User: The target is the phosphocarrier protein HPr from Planctomycetaceae.

Target sequence: MQESVCRQNVTVKMKQGLHLRPISEIVRISRNYACDFKISNGSRSGNAKEIYDLLELKAMPETELVLEANGDDANKLIEEIVSFFESGYKKFEETIDPSD

Starting nanobody, numbered sequentially along the chain: QVQLVESGGGLVQAGGSLRLSCGASGTSTDDLLIGWYRQASGKQRELVASILFDDVTEYADSVKGRFTISRDNAKNTVYLQMNSLKPEDTAVYYCKAIQDEGYWYLAYWGQGTQVTVSS

Co-folded model of the target and the binder:
Amino acid sequence: MQESVCRQNVTVKMKQGLHLRPISEIVRISRNYACDFKISNGSRSGNAKEIYDLLELKAMPETELVLEANGDDANKLIEEIVSFFESGYKKFEETIDPSD
Amino acid sequence: QVQLVESGGGLVQAGGSLRLSCGASGTSTDDLLIGWYRQASGKQRELVASILFDDVTEYADSVKGRFTISRDNAKNTVYLQMNSLKPEDTAVYYCKAIQDEGYWYLAYWGQGTQVTVSS
Repeated sequence: MQESVCRQNVTVKMKQGLHLRPISEIVRISRNYACDFKISNGSRSGNAKEIYDLLELKAMPETELVLEANGDDANKLIEEIVSFFESGYKKFEETIDPSD
Repeated sequence: QVQLVESGGGLVQAGGSLRLSCGASGTSTDDLLIGWYRQASGKQRELVASILFDDVTEYADSVKGRFTISRDNAKNTVYLQMNSLKPEDTAVYYCKAIQDEGYWYLAYWGQGTQVTVSS
């Protein structure tokens, strides 16, 4: 891993997969940073600053995604996105997930 | 059951303005991701603008600085304000919505509204 590129894996913990609400928050976070940011689901990849690119990942629950950011702010962006996938998403899922 | 009703298209001279509206029914617009696409004759449909729940927006490079997308949740409507229109903006404009309630990957399209910009 080169210092100018930050790569991290995250798991989709949302019970409905990577759906609209978490995607919109990811895009909001991503647009605060100038660096390039790509998220991949296997052979599908997309610009994480683009809502529709992330929808096209079609990431189901428990899918492992690869985060790749390149630029001066890349480590800060990745840390914030990882924090979102670990805990921040729960705020959005509680109103949609009837199983809890 | 989400339905999208587009309006506001028409014929306008270059340099003019139009405002497109996309009214949603069947759910609230704050439960929808809404974007505008356009399709010129013989071309593929392209994204023009989209709006996130908290008014964070995205624009195609060709329309930046000229077009503004906005949302009025009280009217359940998303607008595309198109200023400084150019002949190359001529297209059928479509509203696309992605529903977040239970089917986050389902997409709905409007029927389209024609925008014609004369030189």

Model: Every structure and binding effect described here is a computational prediction rather than a measurement.

User: The first trial substitutes D30T, D100H and G102L in the binder. Asp30 hydrogen-bonds through its backbone to target Arg21, Asp100 to target His19, Leu20 and Arg21, and Gly102 grazes target Gln16. What happens to binding?

Model: It likely stays put. Those hydrogen bonds disappear, while His100 rests against target His19 and Leu20, and Leu102 against Gln16. Packing may offset the loss. The parent sequence stays.

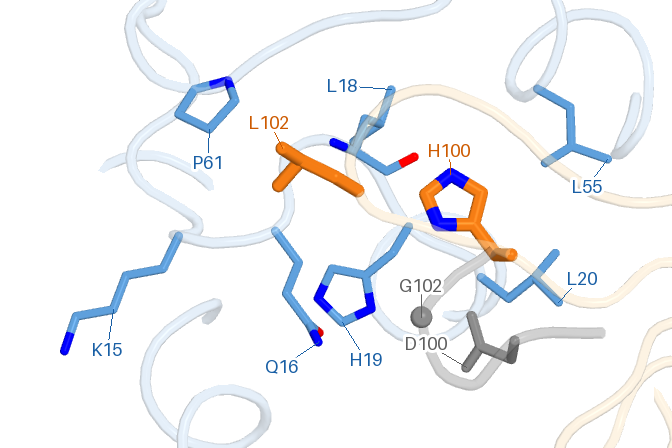
D100H and G102L near target Gln16, His19 and Leu20, with old side chains gray, new ones orange and target residues blue. These views use one predicted model apiece and draw its polar contacts as dashes; the discussion ignores those that don't recur across predictions.

User: Binder Glu58 forms a salt bridge with target Arg31 but lies near the like-charged Glu50. Any binding penalty from E58Q?

Model: None is predicted, and no bonus either, so it is set aside. Gln58 hydrogen-bonds to target Glu50 and the backbone of Ile51 and Tyr52. Removing the charge probably sacrifices an attraction while relieving a repulsion.

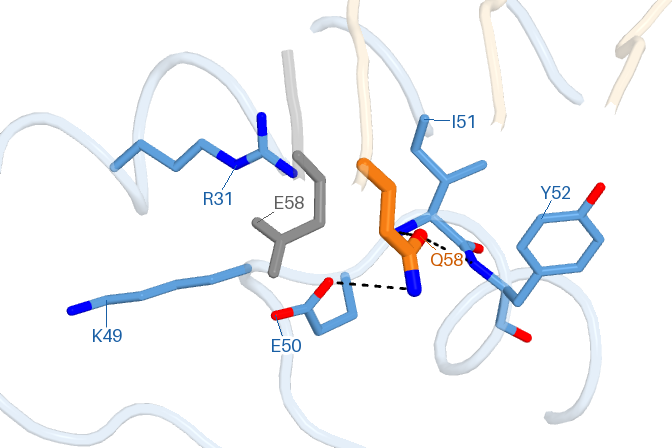
E58Q with target Arg31, Glu50, Ile51 and Tyr52.

User: Val56, in CDR2, touches target Arg28. Would you expect V56L to loosen this binder's hold?

Model: No, the predicted hold tightens greatly, and this becomes the parent sequence. Leu56 reaches target Ser24, Val27, Arg28 and Ile51. The longer side chain seems to fill a hydrophobic space beside the helix, outweighing lost salt bridges to target Arg21 and Arg31.

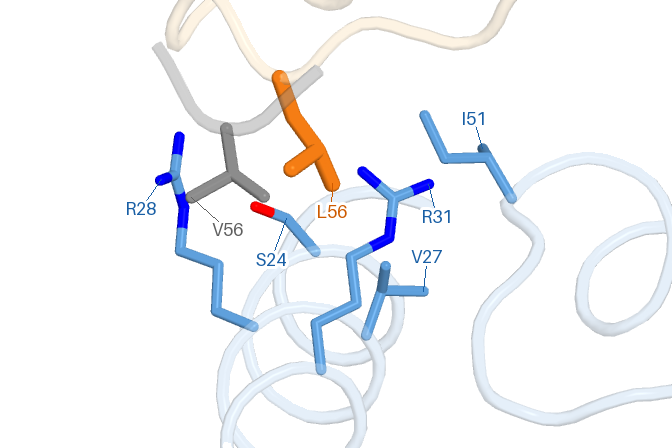
V56L with target Ser24, Val27, Arg28 and Ile51.

User: Consider S50F with D54H. Binder Ser50 touches target Tyr52, while Asp54 hydrogen-bonds to target Ser24 and pairs with Arg28. Do they raise, lower or preserve binding?

Model: They lower predicted binding and are dropped. Phe50 adds contact with target Ile51, but His54 finds no lasting partner. Losing the acid may hurt, although binder Asp55 takes over the salt bridge and neither substitution is isolated.

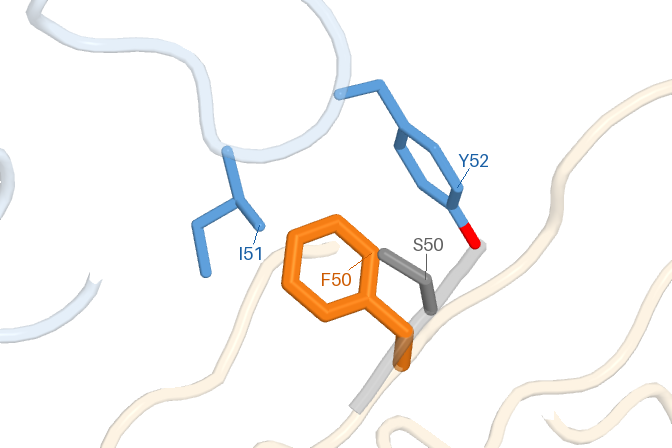
S50F with target Ile51 and Tyr52.

User: Leu33, in CDR1, nestles against target Leu20, Ile51 and Tyr52. State whether L33Q is favourable or unfavourable.

Model: Strongly unfavourable in the prediction, so Leu33 stays. No reliable bound arrangement emerges. A polar amide is probably a poor match for this hydrophobic patch.

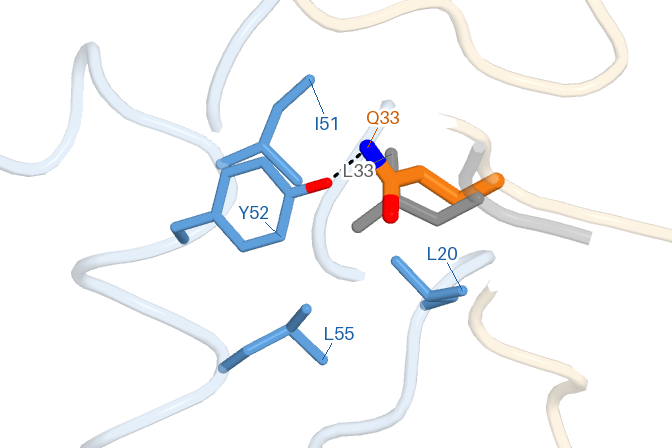
L33Q with target Leu20, Ile51 and Tyr52.

User: Next are L33I, D55E and Y105F. Binder Leu33 covers that patch, Asp55 brushes target Arg28, and Tyr105 touches target Leu55 and hydrogen-bonds to Glu56. Would they make the binder better?

Model: Probably not; it looks worse, and the parent sequence stands. Ile33 trades target Ile51 for Leu55, Glu55 has no stable contact, and Phe105 keeps only target Leu55. Leucine's shape may matter at 33, but the blame cannot be assigned.

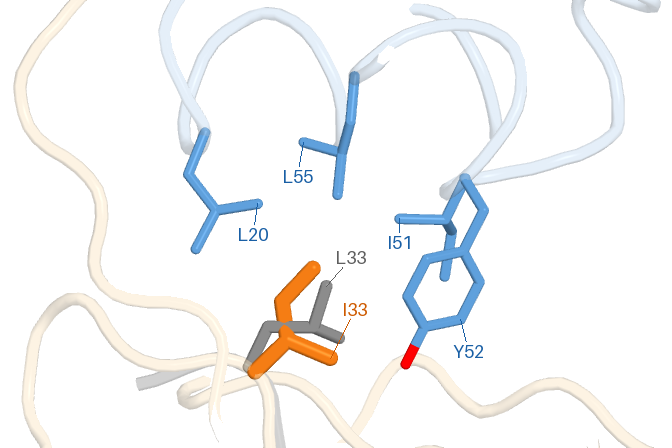
L33I with target Leu20, Ile51, Tyr52 and Leu55.

User: Binder Phe53 lies against target Leu20 and Arg21, Asp54 engages Ser24 and Arg28, and Ile98 touches Tyr52 and Leu55. What happens to binding with F53V, D54T and I98D?

Model: It likely falls sharply, and all are discarded. The complex cannot be modelled with confidence. Shrinking a ring, removing an acid and putting charge against a hydrophobic surface could each contribute.

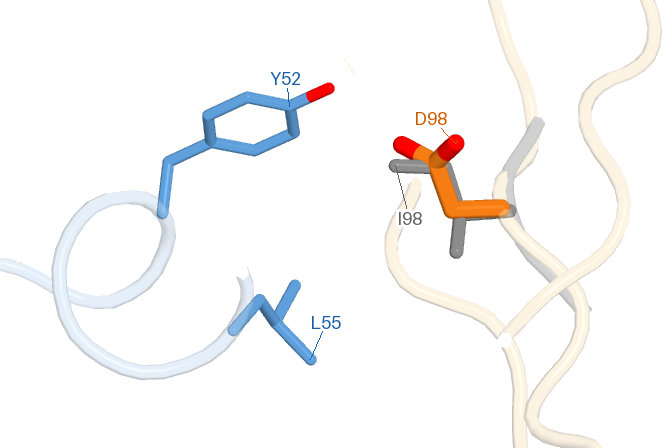
I98D with target Tyr52 and Leu55.

User: Asp100, in CDR3, contacts target His19 and Leu20, hydrogen-bonding to the latter's backbone. Any penalty from D100S?

Model: No predicted penalty and no gain, so Asp100 remains. Ser100 touches only target Leu20, suggesting that the charge and hydrogen bond are dispensable.

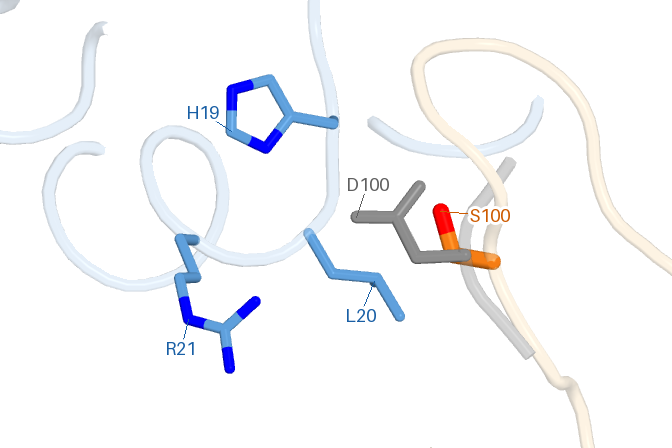
D100S with target His19, Leu20 and Arg21.

User: Binder Tyr103 touches target Met60 and Pro61 and makes a backbone hydrogen bond with Gln16. Tyr105 contacts target Leu55 and Glu56. Would you expect Y103L with Y105F to loosen the hold?

Model: No, they are predicted to tighten it, and both join the parent sequence. Leu103 fits against target Gln16, Met60 and Pro61, and Phe105 against His19, Leu20 and Leu55. Without its hydroxyl, the ring may settle better onto the hydrophobic patch, though the pair shares the credit.

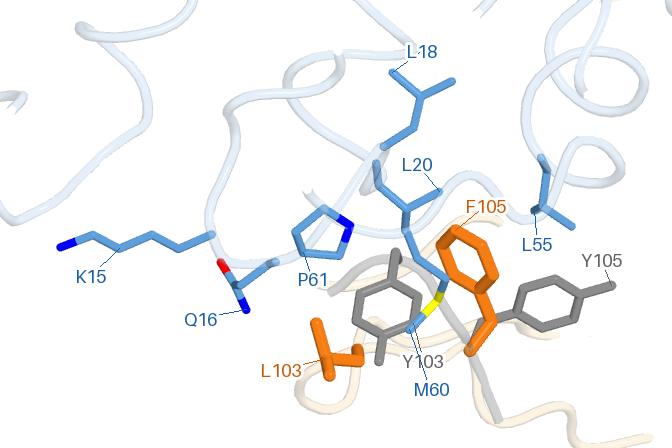
Y103L and Y105F with target Gln16, Leu20, Leu55, Met60 and Pro61.

User: Consider F53L, D100M and F105V. All three old binder residues touch target Leu20, with Phe53 also meeting Arg21, Asp100 His19, and Phe105 His19 and Leu55. Does binding rise, fall or hold?

Model: Predicted binding falls steeply, so none is kept. Met100 still contacts target His19 and Leu20, but Leu53 only skims the target and Val105 loses its grip. The smaller side chains probably cannot replace the two rings.

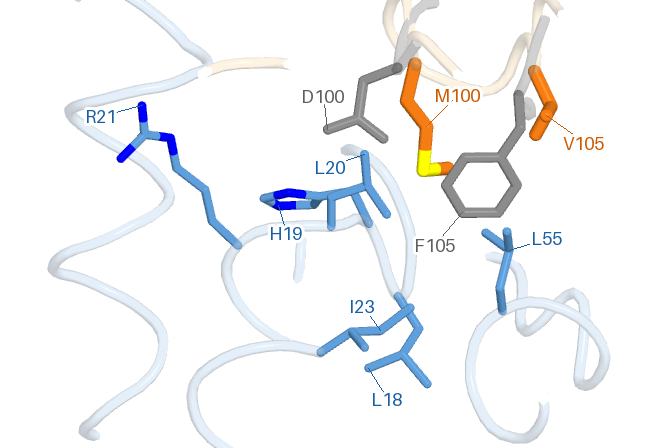
D100M and F105V with target His19, Leu20 and Leu55.

User: Binder Asp54 still engages target Ser24 and Arg28, and Asp100 target His19 and Leu20. Is D54H with D100W favourable or unfavourable?

Model: Very unfavourable by prediction, and both are dropped. Trp100 spreads across target Leu18, His19, Leu20 and Leu55, yet His54 again lacks a partner. The lost acid or tryptophan's bulk could be responsible; wider contact alone is no guarantee.

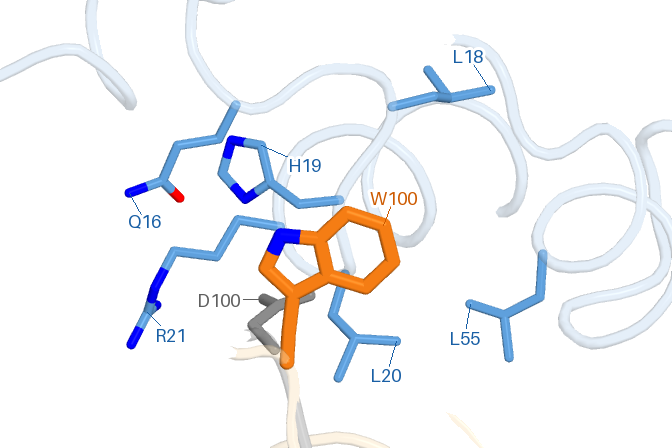
D100W with target Leu18, His19, Leu20 and Leu55.

User: Would F53M with D100L make the binder better? Phe53 sits on target Leu20 and Arg21, and Asp100 on His19 and Leu20.

Model: Probably not; it looks much worse and is set aside. Met53 keeps those partners and adds target Ser24 and Arg28, while Leu100 shifts to Gln16 and His19. Binder Asp54 loses its Ser24 hydrogen bond and Arg28 salt bridge, so CDR2 may sit less well.

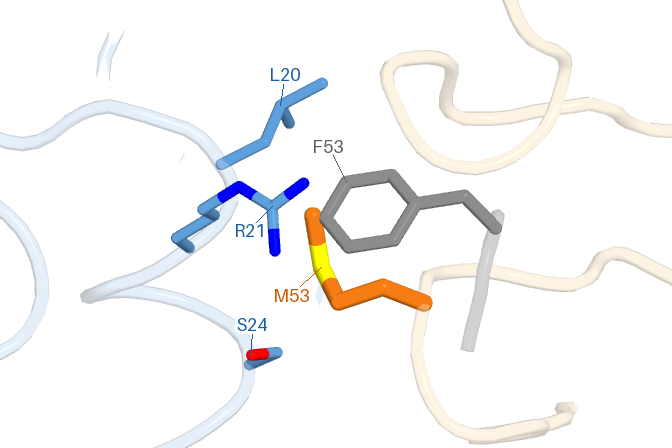
F53M with target Leu20, Arg21 and Ser24.

User: What happens to binding with D100N alone, given Asp100's contacts with target His19 and Leu20?

Model: It likely stays level, leaving the parent sequence unchanged. Asn100 preserves both contacts and the hydrogen bond, again suggesting that charge matters little here.

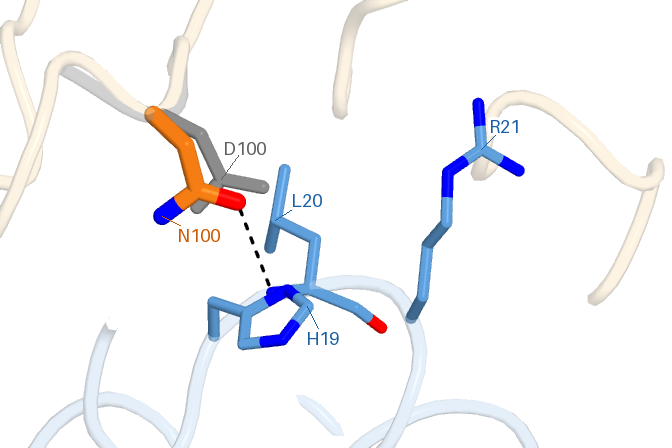
D100N with target His19, Leu20 and Arg21.

User: Binder Leu33 touches target Leu20, Ile51 and Tyr52, Leu52 touches Leu20 and Ser24, and Ile98 touches Tyr52 and Leu55. Any penalty from L33E, L52N and I98L?

Model: Yes, a heavy predicted penalty, so none carries forward. No trustworthy complex emerges. Polar groups on the hydrophobic patch are the likely trouble, echoing L33Q, and I98L cannot be judged separately.

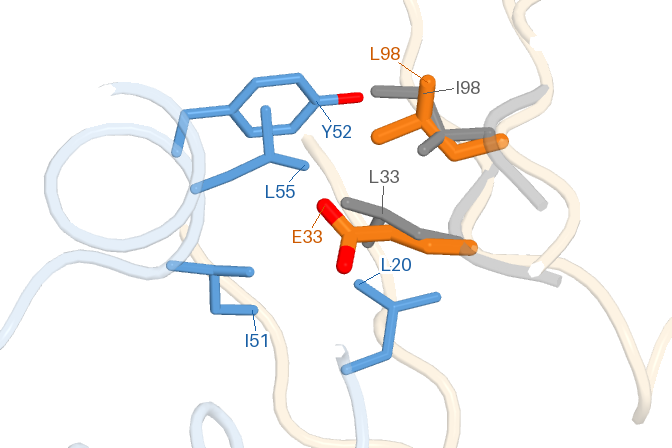
L33E and I98L with target Leu20, Ile51, Tyr52 and Leu55.

User: Binder Thr29 and Ile34 have no stable target contacts, while Asp54 engages target Ser24 and Arg28. Would you expect T29V, I34M and D54E to loosen the hold?

Model: No, the modelled hold tightens, and all three enter the parent sequence. Glu54 forms a salt bridge with target Arg21 and keeps a backbone hydrogen bond to Arg28. Its longer reach may help, though Val29 and Met34, still without lasting contacts, could act indirectly.

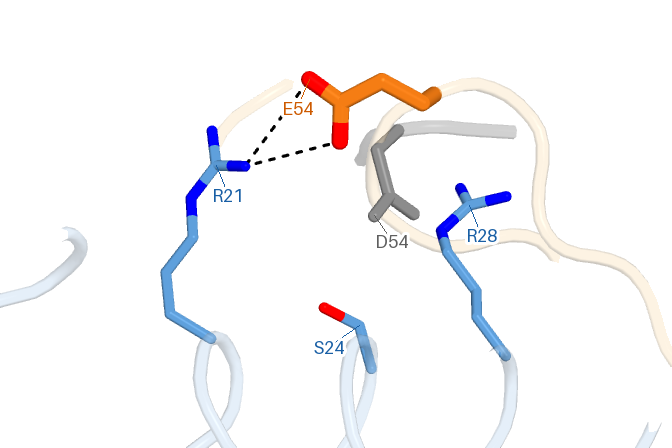
D54E with target Arg21, Ser24 and Arg28.

User: Consider F53G, L103Y and F105Y. Binder Phe53 contacts target Leu20, Arg21 and Arg28; Leu103 meets Gln16, Met60 and Pro61; Phe105 meets His19, Leu20 and Leu55. Do they raise, lower or preserve binding?

Model: They greatly lower predicted binding and are discarded. Gly53 loses hold of the target, Tyr103 loses Met60, and Tyr105 retains only target Leu55. Undoing an earlier gain while deleting a ring probably leaves too little hydrophobic packing.

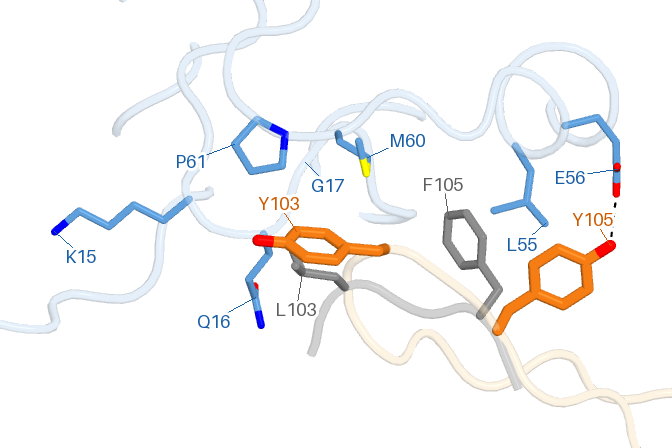
L103Y and F105Y with target Gln16, Leu55, Glu56, Met60 and Pro61.

User: Which design is best overall, and what does this target want?

Model: The best carries T29V, I34M, D54E, V56L, Y103L and Y105F, and is predicted to bind far better than the start.

Final sequence: QVQLVESGGGLVQAGGSLRLSCGASGTSVDDLLMGWYRQASGKQRELVASILFEDLTEYADSVKGRFTISRDNAKNTVYLQMNSLKPEDTAVYYCKAIQDEGLWFLAYWGQGTQVTVSS

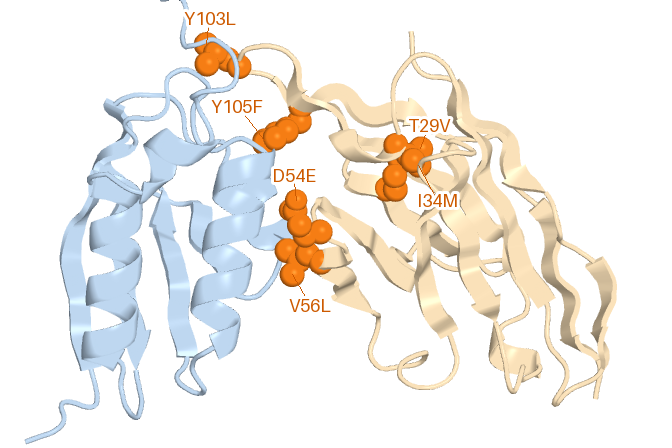
The whole final complex, with the target pale blue, the binder pale orange and the changed side chains as orange spheres.

The predictions favor hydrophobic coverage of target Leu20, Ile51, Tyr52 and Leu55, supplied by binder Leu33, Leu52, Phe53, Ile98 and Phe105. Leucine at binder position 56, reaching target Val27 and Ile51, gives the clearest single gain. They also favor Leu103 beside target Met60 and Pro61, and an acid at 54 near target Arg21 and Arg28, though both rest on combined substitutions. Binder position 58 accepts glutamine, and 100 accepts serine or asparagine.

They disfavor a polar residue at binder position 33. Replacing Phe53, putting histidine at 54 and placing a large hydrophobic residue at 100 also look best avoided, although each appears only alongside other changes.